# Mutating a minibinder against ribosomal protein uL14c

Target, large ribosomal subunit protein uL14c: MIQPQTLLNVADNSGARELMCIRIIGASNRRYAHIGDVIVAVIKKAVPNTPLERSEVIRAVIVRTCKELKRENGMIIRYDDNAAVVIDQEGNPKGTRIFGAIARELRQLNFTKIISLAPEVL

Starting minibinder: PEPRVNTEAFPFPAMSDGELREFFEAVFRAYMASNGGRASPEQAERFIQQFREKVSERRLEMMRRWAARLMQ

Backbone model:
């Protein structure tokens, strides 16, 4: 479950490597974040000499979750980690590449640029 | 080590006062946690000044009141 204080991997090349969720945007403090939810997060680990720094507060979208996702065809999918992509205020990725698989539900949630950069959409 | 908010990433004009309160309290709590669980009045004001070019003076004053309550 992704909630405040949950650690997340970063699935892009923005310079951030690990985030901690501090708030889920558009929800009460007790809601869990799901695929496509936008969060406020603090950077816990970053690549040296990049514009993004440890302790910087940023906006990110959830692209993978360990929680089971039941799809309409009865298929159940679960990712190996909780991961997010760093975004700007318009929802565009800050990085230029996405690493690993991301959830196909992001397309119908209008994260089309993130989908286009991903090597695998499951 | 003082957390910085990437204010360019957030659509402050589109936020209601309630949404802004929830956002501010979350980031200020994270700031205090990184600072030993507290903030001095001077530290709080410095933190709030990050937003001075993104929100109105009225909203900055609201942030001061919100921070003061969290510092109690």
């Amino acid at each position: 479950m992704i909630q405040p204080q949950t650690l997340l991997n970063v699935a892009d090349n923005s310079g951030a490597r690990e985030l901690m969720c501090i708030r889920i945007i558009g929800a009460s403090n007790r809601r869990y974040a799901h695929i496509g939810d936008v969060i406020v997060a603090v950077i816990k680990k970053a690549v040296p000499n990049t514009p993004l720094e440890r302790s910087e507060v940023i906006r990110a979208v959830i692209v993978r979750t360990c929680k089971e996702l039941k799809r309409e065809n009865g298929m159940i999918i679960r990712y190996d980690d909780n991961a997010a992509v760093v975004i700007d205020q318009e929802g565009n990725p800050k990085g230029t590449r996405i690493f690993g698989a991301i959830a196909r539900e992001l397309r119908q949630l209008n994260f089309t640029k993130i989908i286009s950069l991903a090597p695998e959409v499951l | 080590p003082e957390p910085r908010v990437n204010t360019e990433a957030f659509p402050f004009p589109a936020m209601s006062d309630g949404e802004l309160r929830e956002f501010f309290e979350a980031v200020f709590r994270a700031y205090m946690a990184s600072n030993g669980g507290r903030a001095s009045p001077e530290q709080a004001e410095r933190f709030i000044q990050q937003f001075r070019e993104k929100v109105s003076e009225r909203r900055l004053e609201m942030m001061r009141r919100w921070a003061a309550r969290l510092m109690q």

The site is a patch of strands and adjoining loops. The binder's N-terminal loop runs along target V57, hydrogen-bonding to its backbone, while the binder's first helix covers target I22, R23 and V40. Every structure and binding outcome here is computed, and none comes from measurement. Each mutant is built on and compared with the baseline, the best design up to that point.

## E8L

E8L is predicted to be unfavorable for binding. Glutamate and leucine alike only graze target Q89 from the binder's loop, so the added hydrophobic surface finds little to cover. New contacts elsewhere, including backbone hydrogen bonds to target S55 and R59, leave the decline unexplained.

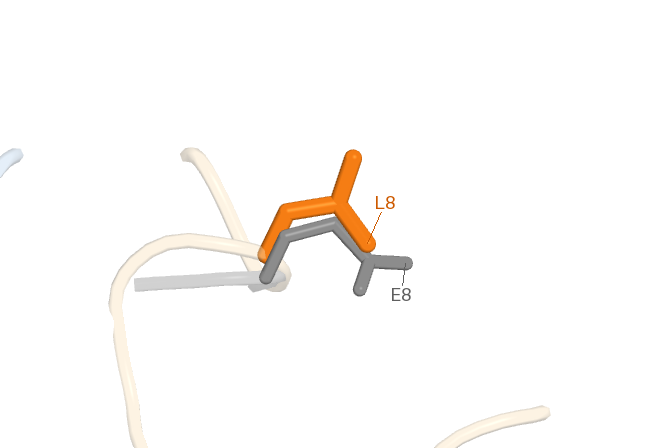
Close-up of E8L, with the old side chain gray and the new one orange; target residues, blue in these views, are too distant to appear. These views use one predicted model apiece and draw its polar contacts as dashes; only those that persist from model to model count as bonds in the text.

## I48V

The predicted consequence of I48V is preserved binding. Neither residue makes lasting contact with the target from the second helix, which probably explains why a methyl group can be spared.

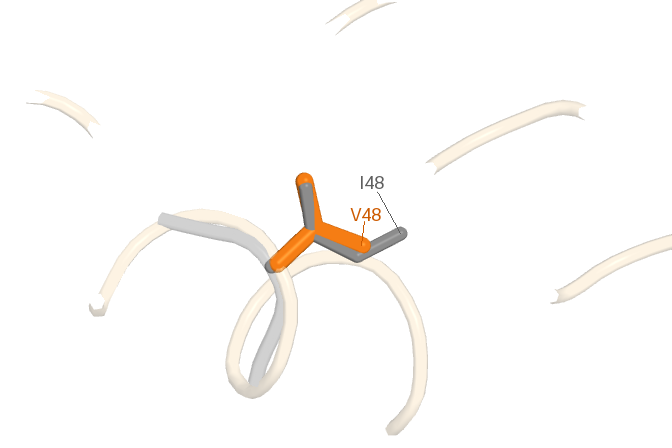
I48V, with no target residue near enough to draw.

## F10N

With F10N, the binder may well bind far less avidly, according to the prediction. The loop's phenylalanine lies against target V40, I58 and R59, whereas the mutant cannot be placed reliably. A small amide is probably a poor cover for this largely nonpolar patch.

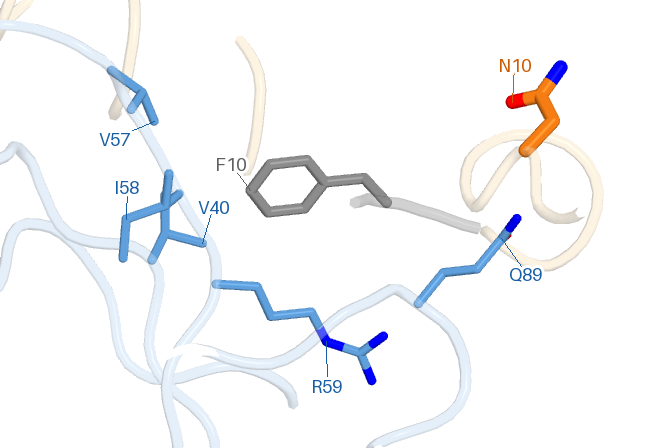
F10N overlaid on the baseline pose, near target V40, I58 and R59.

## F10Y

The binder bearing F10Y is predicted to stick far worse than the baseline. Tyrosine keeps the ring that meets target V40, I58 and R59, yet no dependable binding mode emerges. In this design, the added hydroxyl may be hard to accommodate.

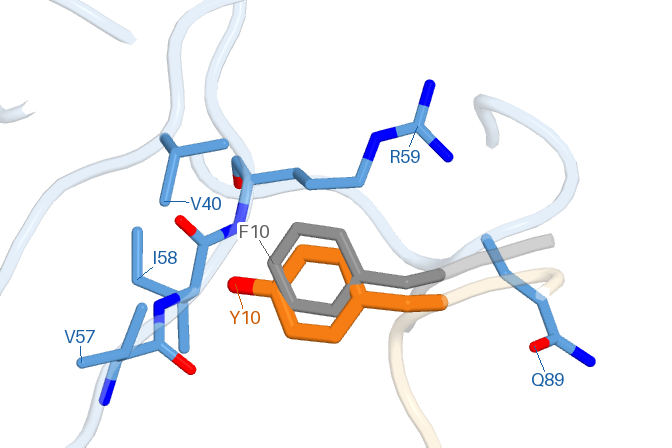
F10Y beside target V40, I58 and R59.

## F10D

F10D is computed to be highly unfavorable, and the mutant's placement is uncertain. Aspartate could in principle pair with target R59, but it likely loses the ring's packing and puts a charge beside target V40 and I58.

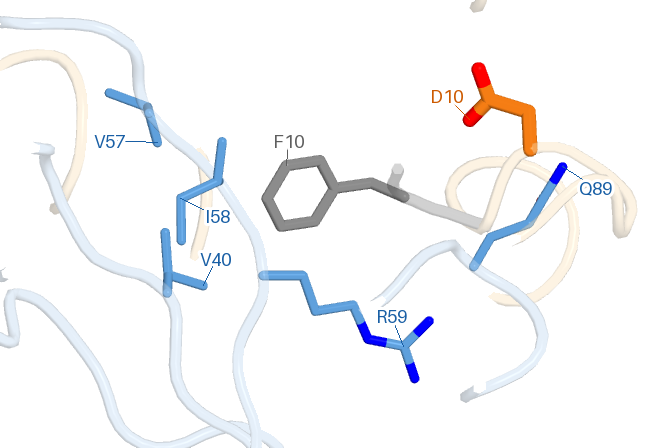
F10D overlaid on the baseline pose, near target V40, I58 and R59.

## E8Y

E8Y leads to weakened binding in the model. Tyrosine merely brushes target Q89, and binder P1 and R4 gain contacts with target S55. Both replacements for E8 remove a negative charge, which may matter, but the contacts reveal no cause.

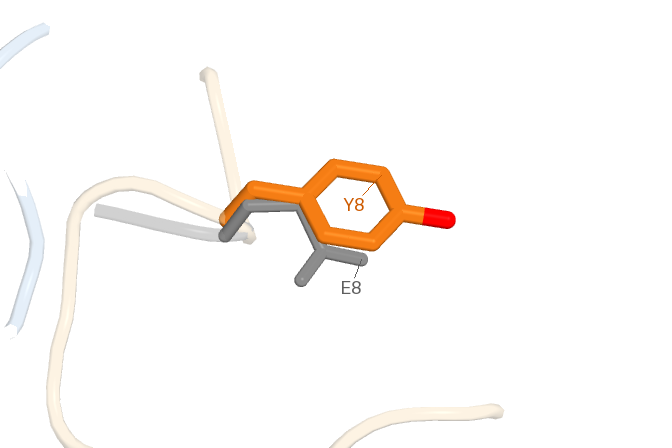
E8Y, with no target residue within drawing range.

## A9Q

With A9Q, the binder is expected to hold the target much less tightly. The loop's alanine offers only a backbone hydrogen bond to target Q89. Glutamine keeps it, reaches target I58, D88 and K94, and hydrogen-bonds to the backbone of target R59. These gains may not repay the cost of stripping water from its amide.

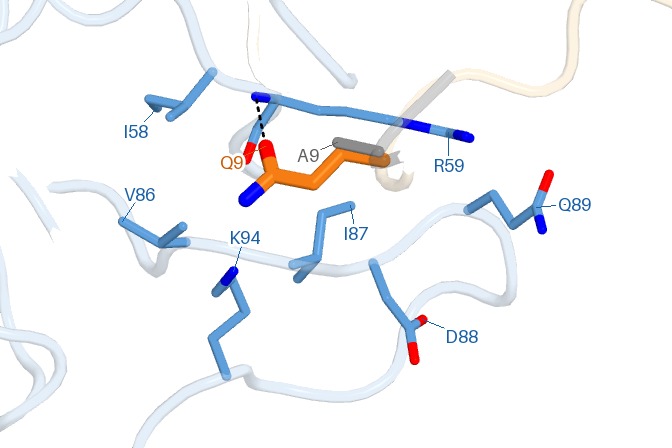
A9Q among target I58, R59, D88, Q89 and K94.

## F10R

The F10R mutant is predicted to adhere far worse than the baseline, and it has no trustworthy docked structure. Arginine presumably replaces the ring poorly against target V40 and I58, and it would bring positive charge close to target R59.

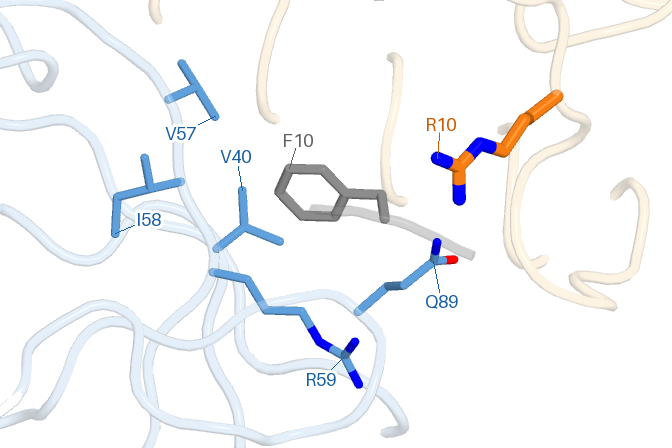
F10R overlaid on the baseline pose, near target V40, I58 and R59.

## R4H

R4H is neutral for predicted binding. The loop's arginine forms salt bridges with target E53 and E56. Histidine touches both and hydrogen-bonds to E53, while the backbone keeps its bond to target V57 and adds one to S55. The salt bridges thus appear replaceable, and R4 stays.

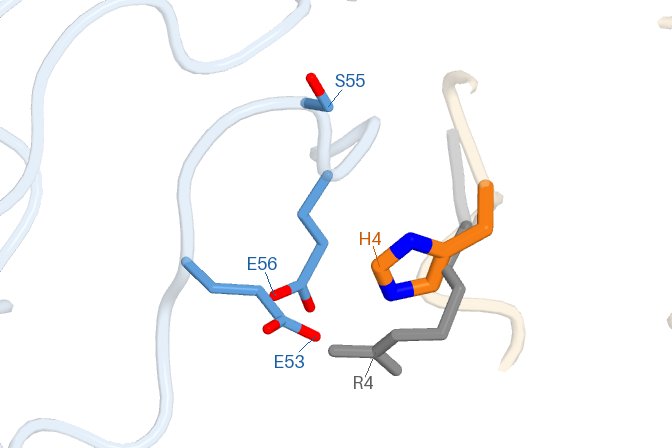
R4H next to target E53, S55 and E56.

## V5A

The computed consequence of V5A is sharply weakened binding. The loop's valine rests against target V57, and with alanine the model finds no convincing complex. The branched side chain may both cover V57 and favor the extended backbone that pairs with it.

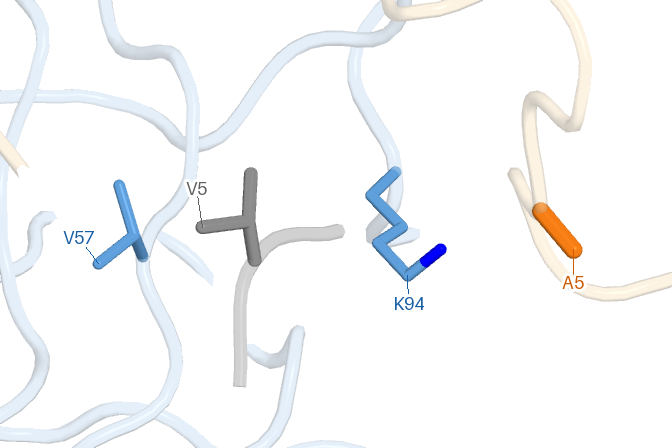
V5A overlaid on the baseline pose, near target V57 and K94.

## A9L

With A9L, the binder may well grip the target far more avidly, as modelled. Leucine keeps the backbone bond to target Q89 and adds packing against target I58, D88 and K94. Glutamine reaches the same residues, so the difference is probably leucine's nonpolar tip, which is easier to bury. Elsewhere, binder R4 gains a backbone bond to target S55, and binder V27 leaves target I22. A9L enters the baseline.

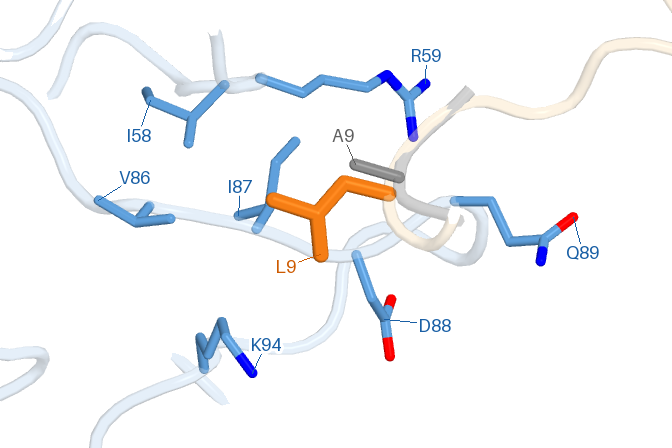
A9L among target I58, D88, Q89 and K94.

## P3L

The binder bearing P3L is predicted to stick better than the baseline. Proline only skims target S55 and V57, whereas leucine settles against target V42 and V57, plausibly extending the loop's hydrophobic footing. Binder P1 also gains contact with target R54. The baseline now carries P3L/A9L.

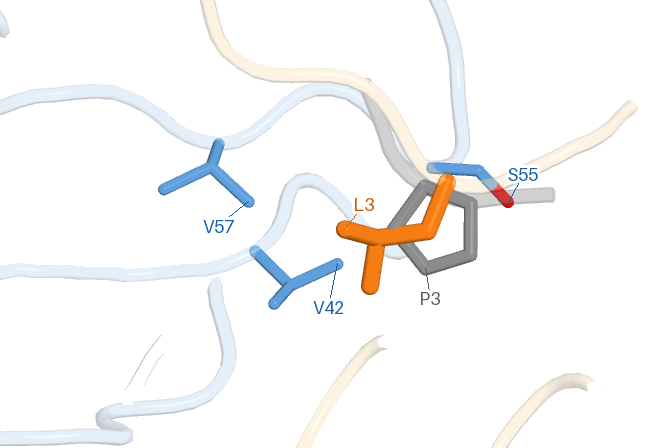
P3L beside target V42, S55 and V57.

## P11N

P11N is computed to be neutral. The loop's proline touches target R59 and Q89, and asparagine retains only Q89. Binder E8 and L9 gain contacts with target Q89 and K94, respectively, while binder F10 loses target V57. These shifts may cancel, and P11 stays.

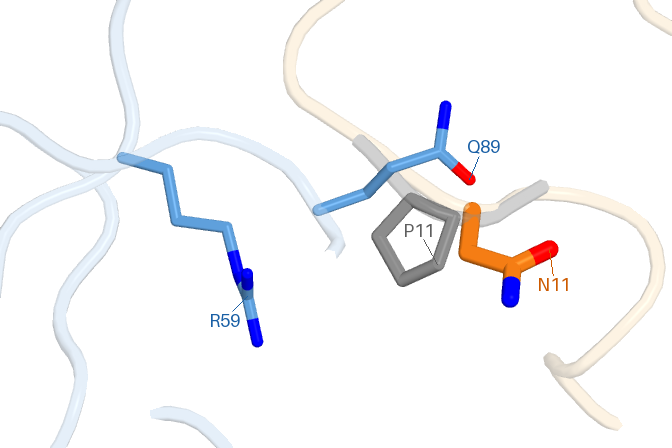
P11N near target R59 and Q89.

## P1Y

P1Y brings greatly weakened binding in the prediction. Tyrosine keeps the terminal proline's contact with target R54 but loses its backbone hydrogen bond to target S55. Binder L3 slips off target V42, while L9 reaches target K94. The bulky ring may disturb the loop, although these modest changes hardly explain so large a drop.

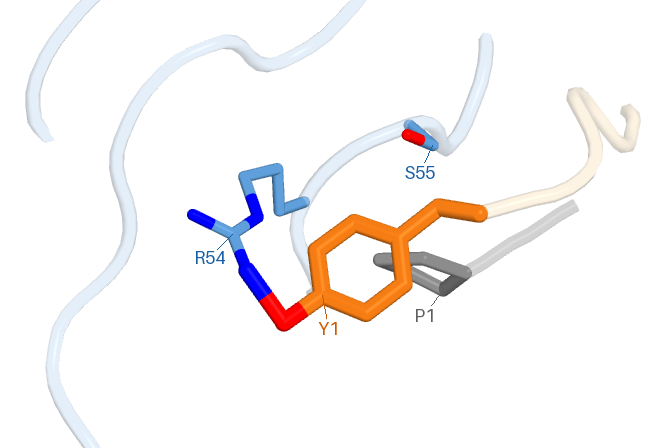
P1Y near target R54 and S55.

## P1L

With P1L, the binder is expected to bind much as before. Leucine also touches target R54 without the bond to S55, so losing that bond is unlikely to account for the tyrosine result. P1 is retained.

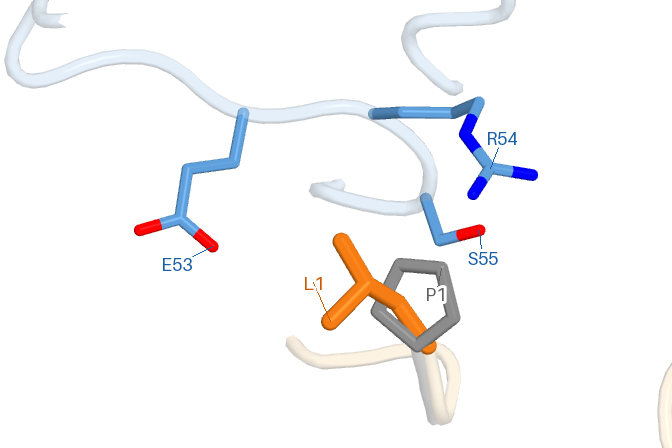
P1L near target E53, R54 and S55.

## P11H

The P11H mutant is modelled as sticking about as well as the baseline. Histidine gives up target R59 and hydrogen-bonds to target Q89, with the same neighboring shifts as asparagine. The new bond brings no evident net gain, perhaps because water competes for it, and P11 stays.

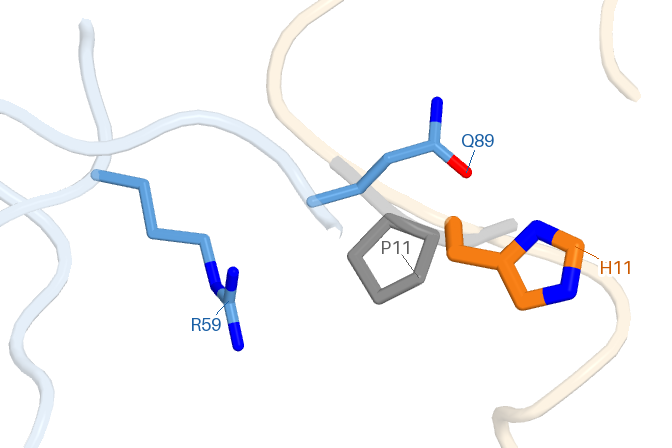
P11H beside target R59 and Q89.

## P1G

P1G is neutral for computed binding. Glycine loses the contact with target R54 and only grazes S55, while binder L9 reaches target K94. Proline's own contacts appear dispensable, though it remains in the baseline.

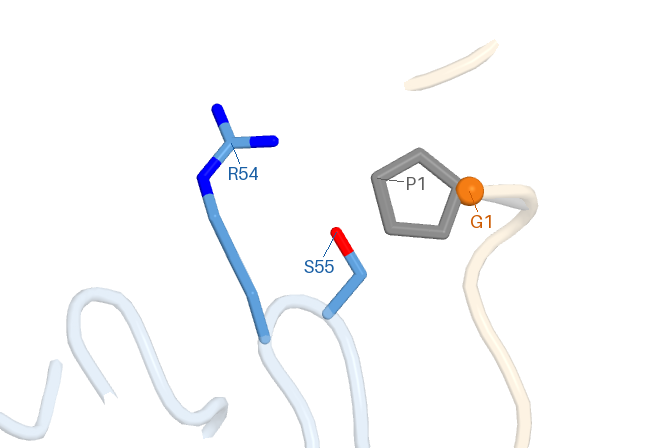
P1G near target R54 and S55.

## L9M

The predicted consequence of L9M is preserved binding. Methionine keeps target I58 and the backbone bond to Q89, exchanging D88 for V86 and K94. This supports a preference for hydrophobic reach over one exact shape. L9 is kept.

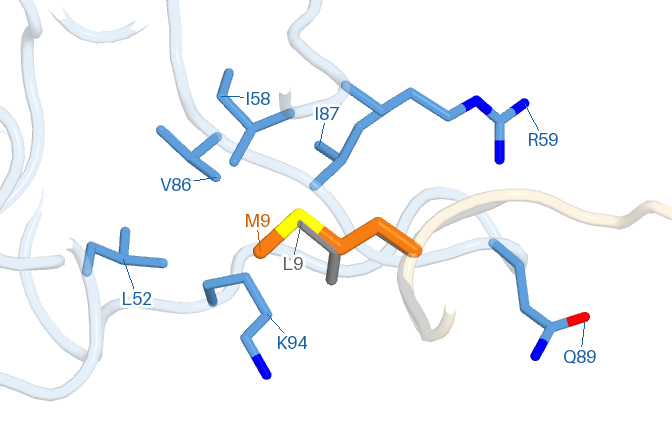
L9M among target I58, V86, Q89 and K94.

## F10Y on the P3L/A9L baseline

With F10Y, this baseline is predicted to bind about as avidly as before. Tyrosine retains target V40, I58 and R59 and hydrogen-bonds to the backbone of the latter two. Its contact with target V57 is lost, as is that of binder L3 with target V42. The mutation is very costly in the starting design, so the better-anchored loop may now tolerate it, though neither leucine can be singled out. F10 stays.

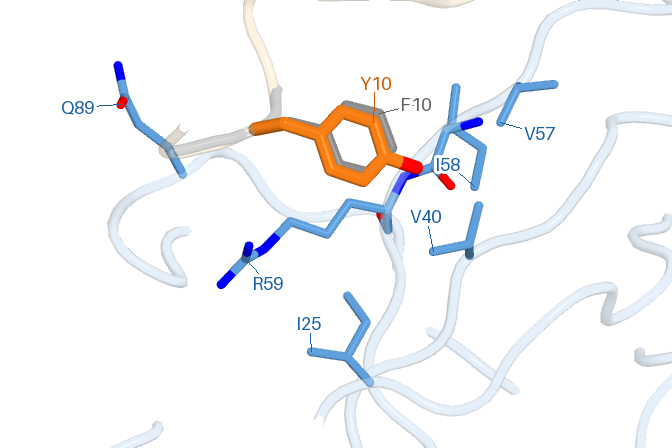
F10Y on the P3L/A9L baseline, beside target V40, V57, I58 and R59.

## What the target wants

The best design is P3L/A9L, predicted to bind far better than the starting minibinder, with a confidently modelled interface.

Final sequence: PELRVNTELFPFPAMSDGELREFFEAVFRAYMASNGGRASPEQAERFIQQFREKVSERRLEMMRRWAARLMQ

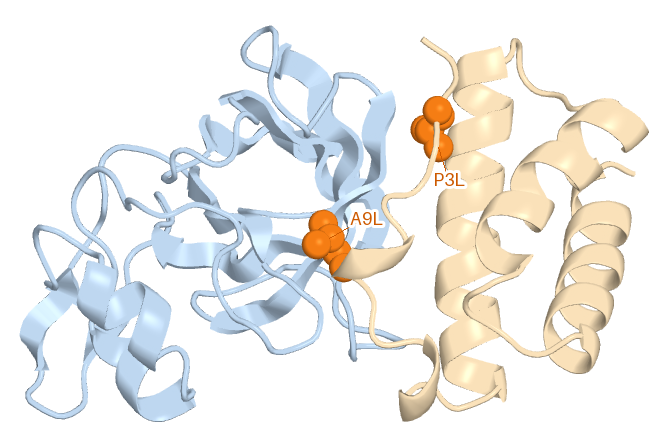
The final complex, with the target pale blue, the binder pale orange and the mutated side chains L3 and L9 as orange spheres.

The predictions favor a loop that pairs with the target's backbone at S55, V57 and Q89 and lays nonpolar side chains beside those bonds. On the binder, that means leucine at 3 for target V42 and V57, valine at 5 for target V57, leucine or methionine at 9 for target I58, and phenylalanine at 10 for target V40, I58 and R59. Tyrosine serves at 10 only in the improved loop. Binder N6 hydrogen-bonds to target E56, and helical E22, F23, A26 and A30 cover target R23, V40 and I22, but these positions are untested.

Binder positions 4, 11 and 48 accept the replacements tried, and position 1 accepts leucine or glycine. The predictions argue against tyrosine at 1, alanine at 5, leucine or tyrosine in place of E8, glutamine at 9, and asparagine or a charged residue at 10. The modelled gains come from extending hydrophobic side chains onto the target's nonpolar surface, and extra hydrogen bonds alone are no guide to improvement.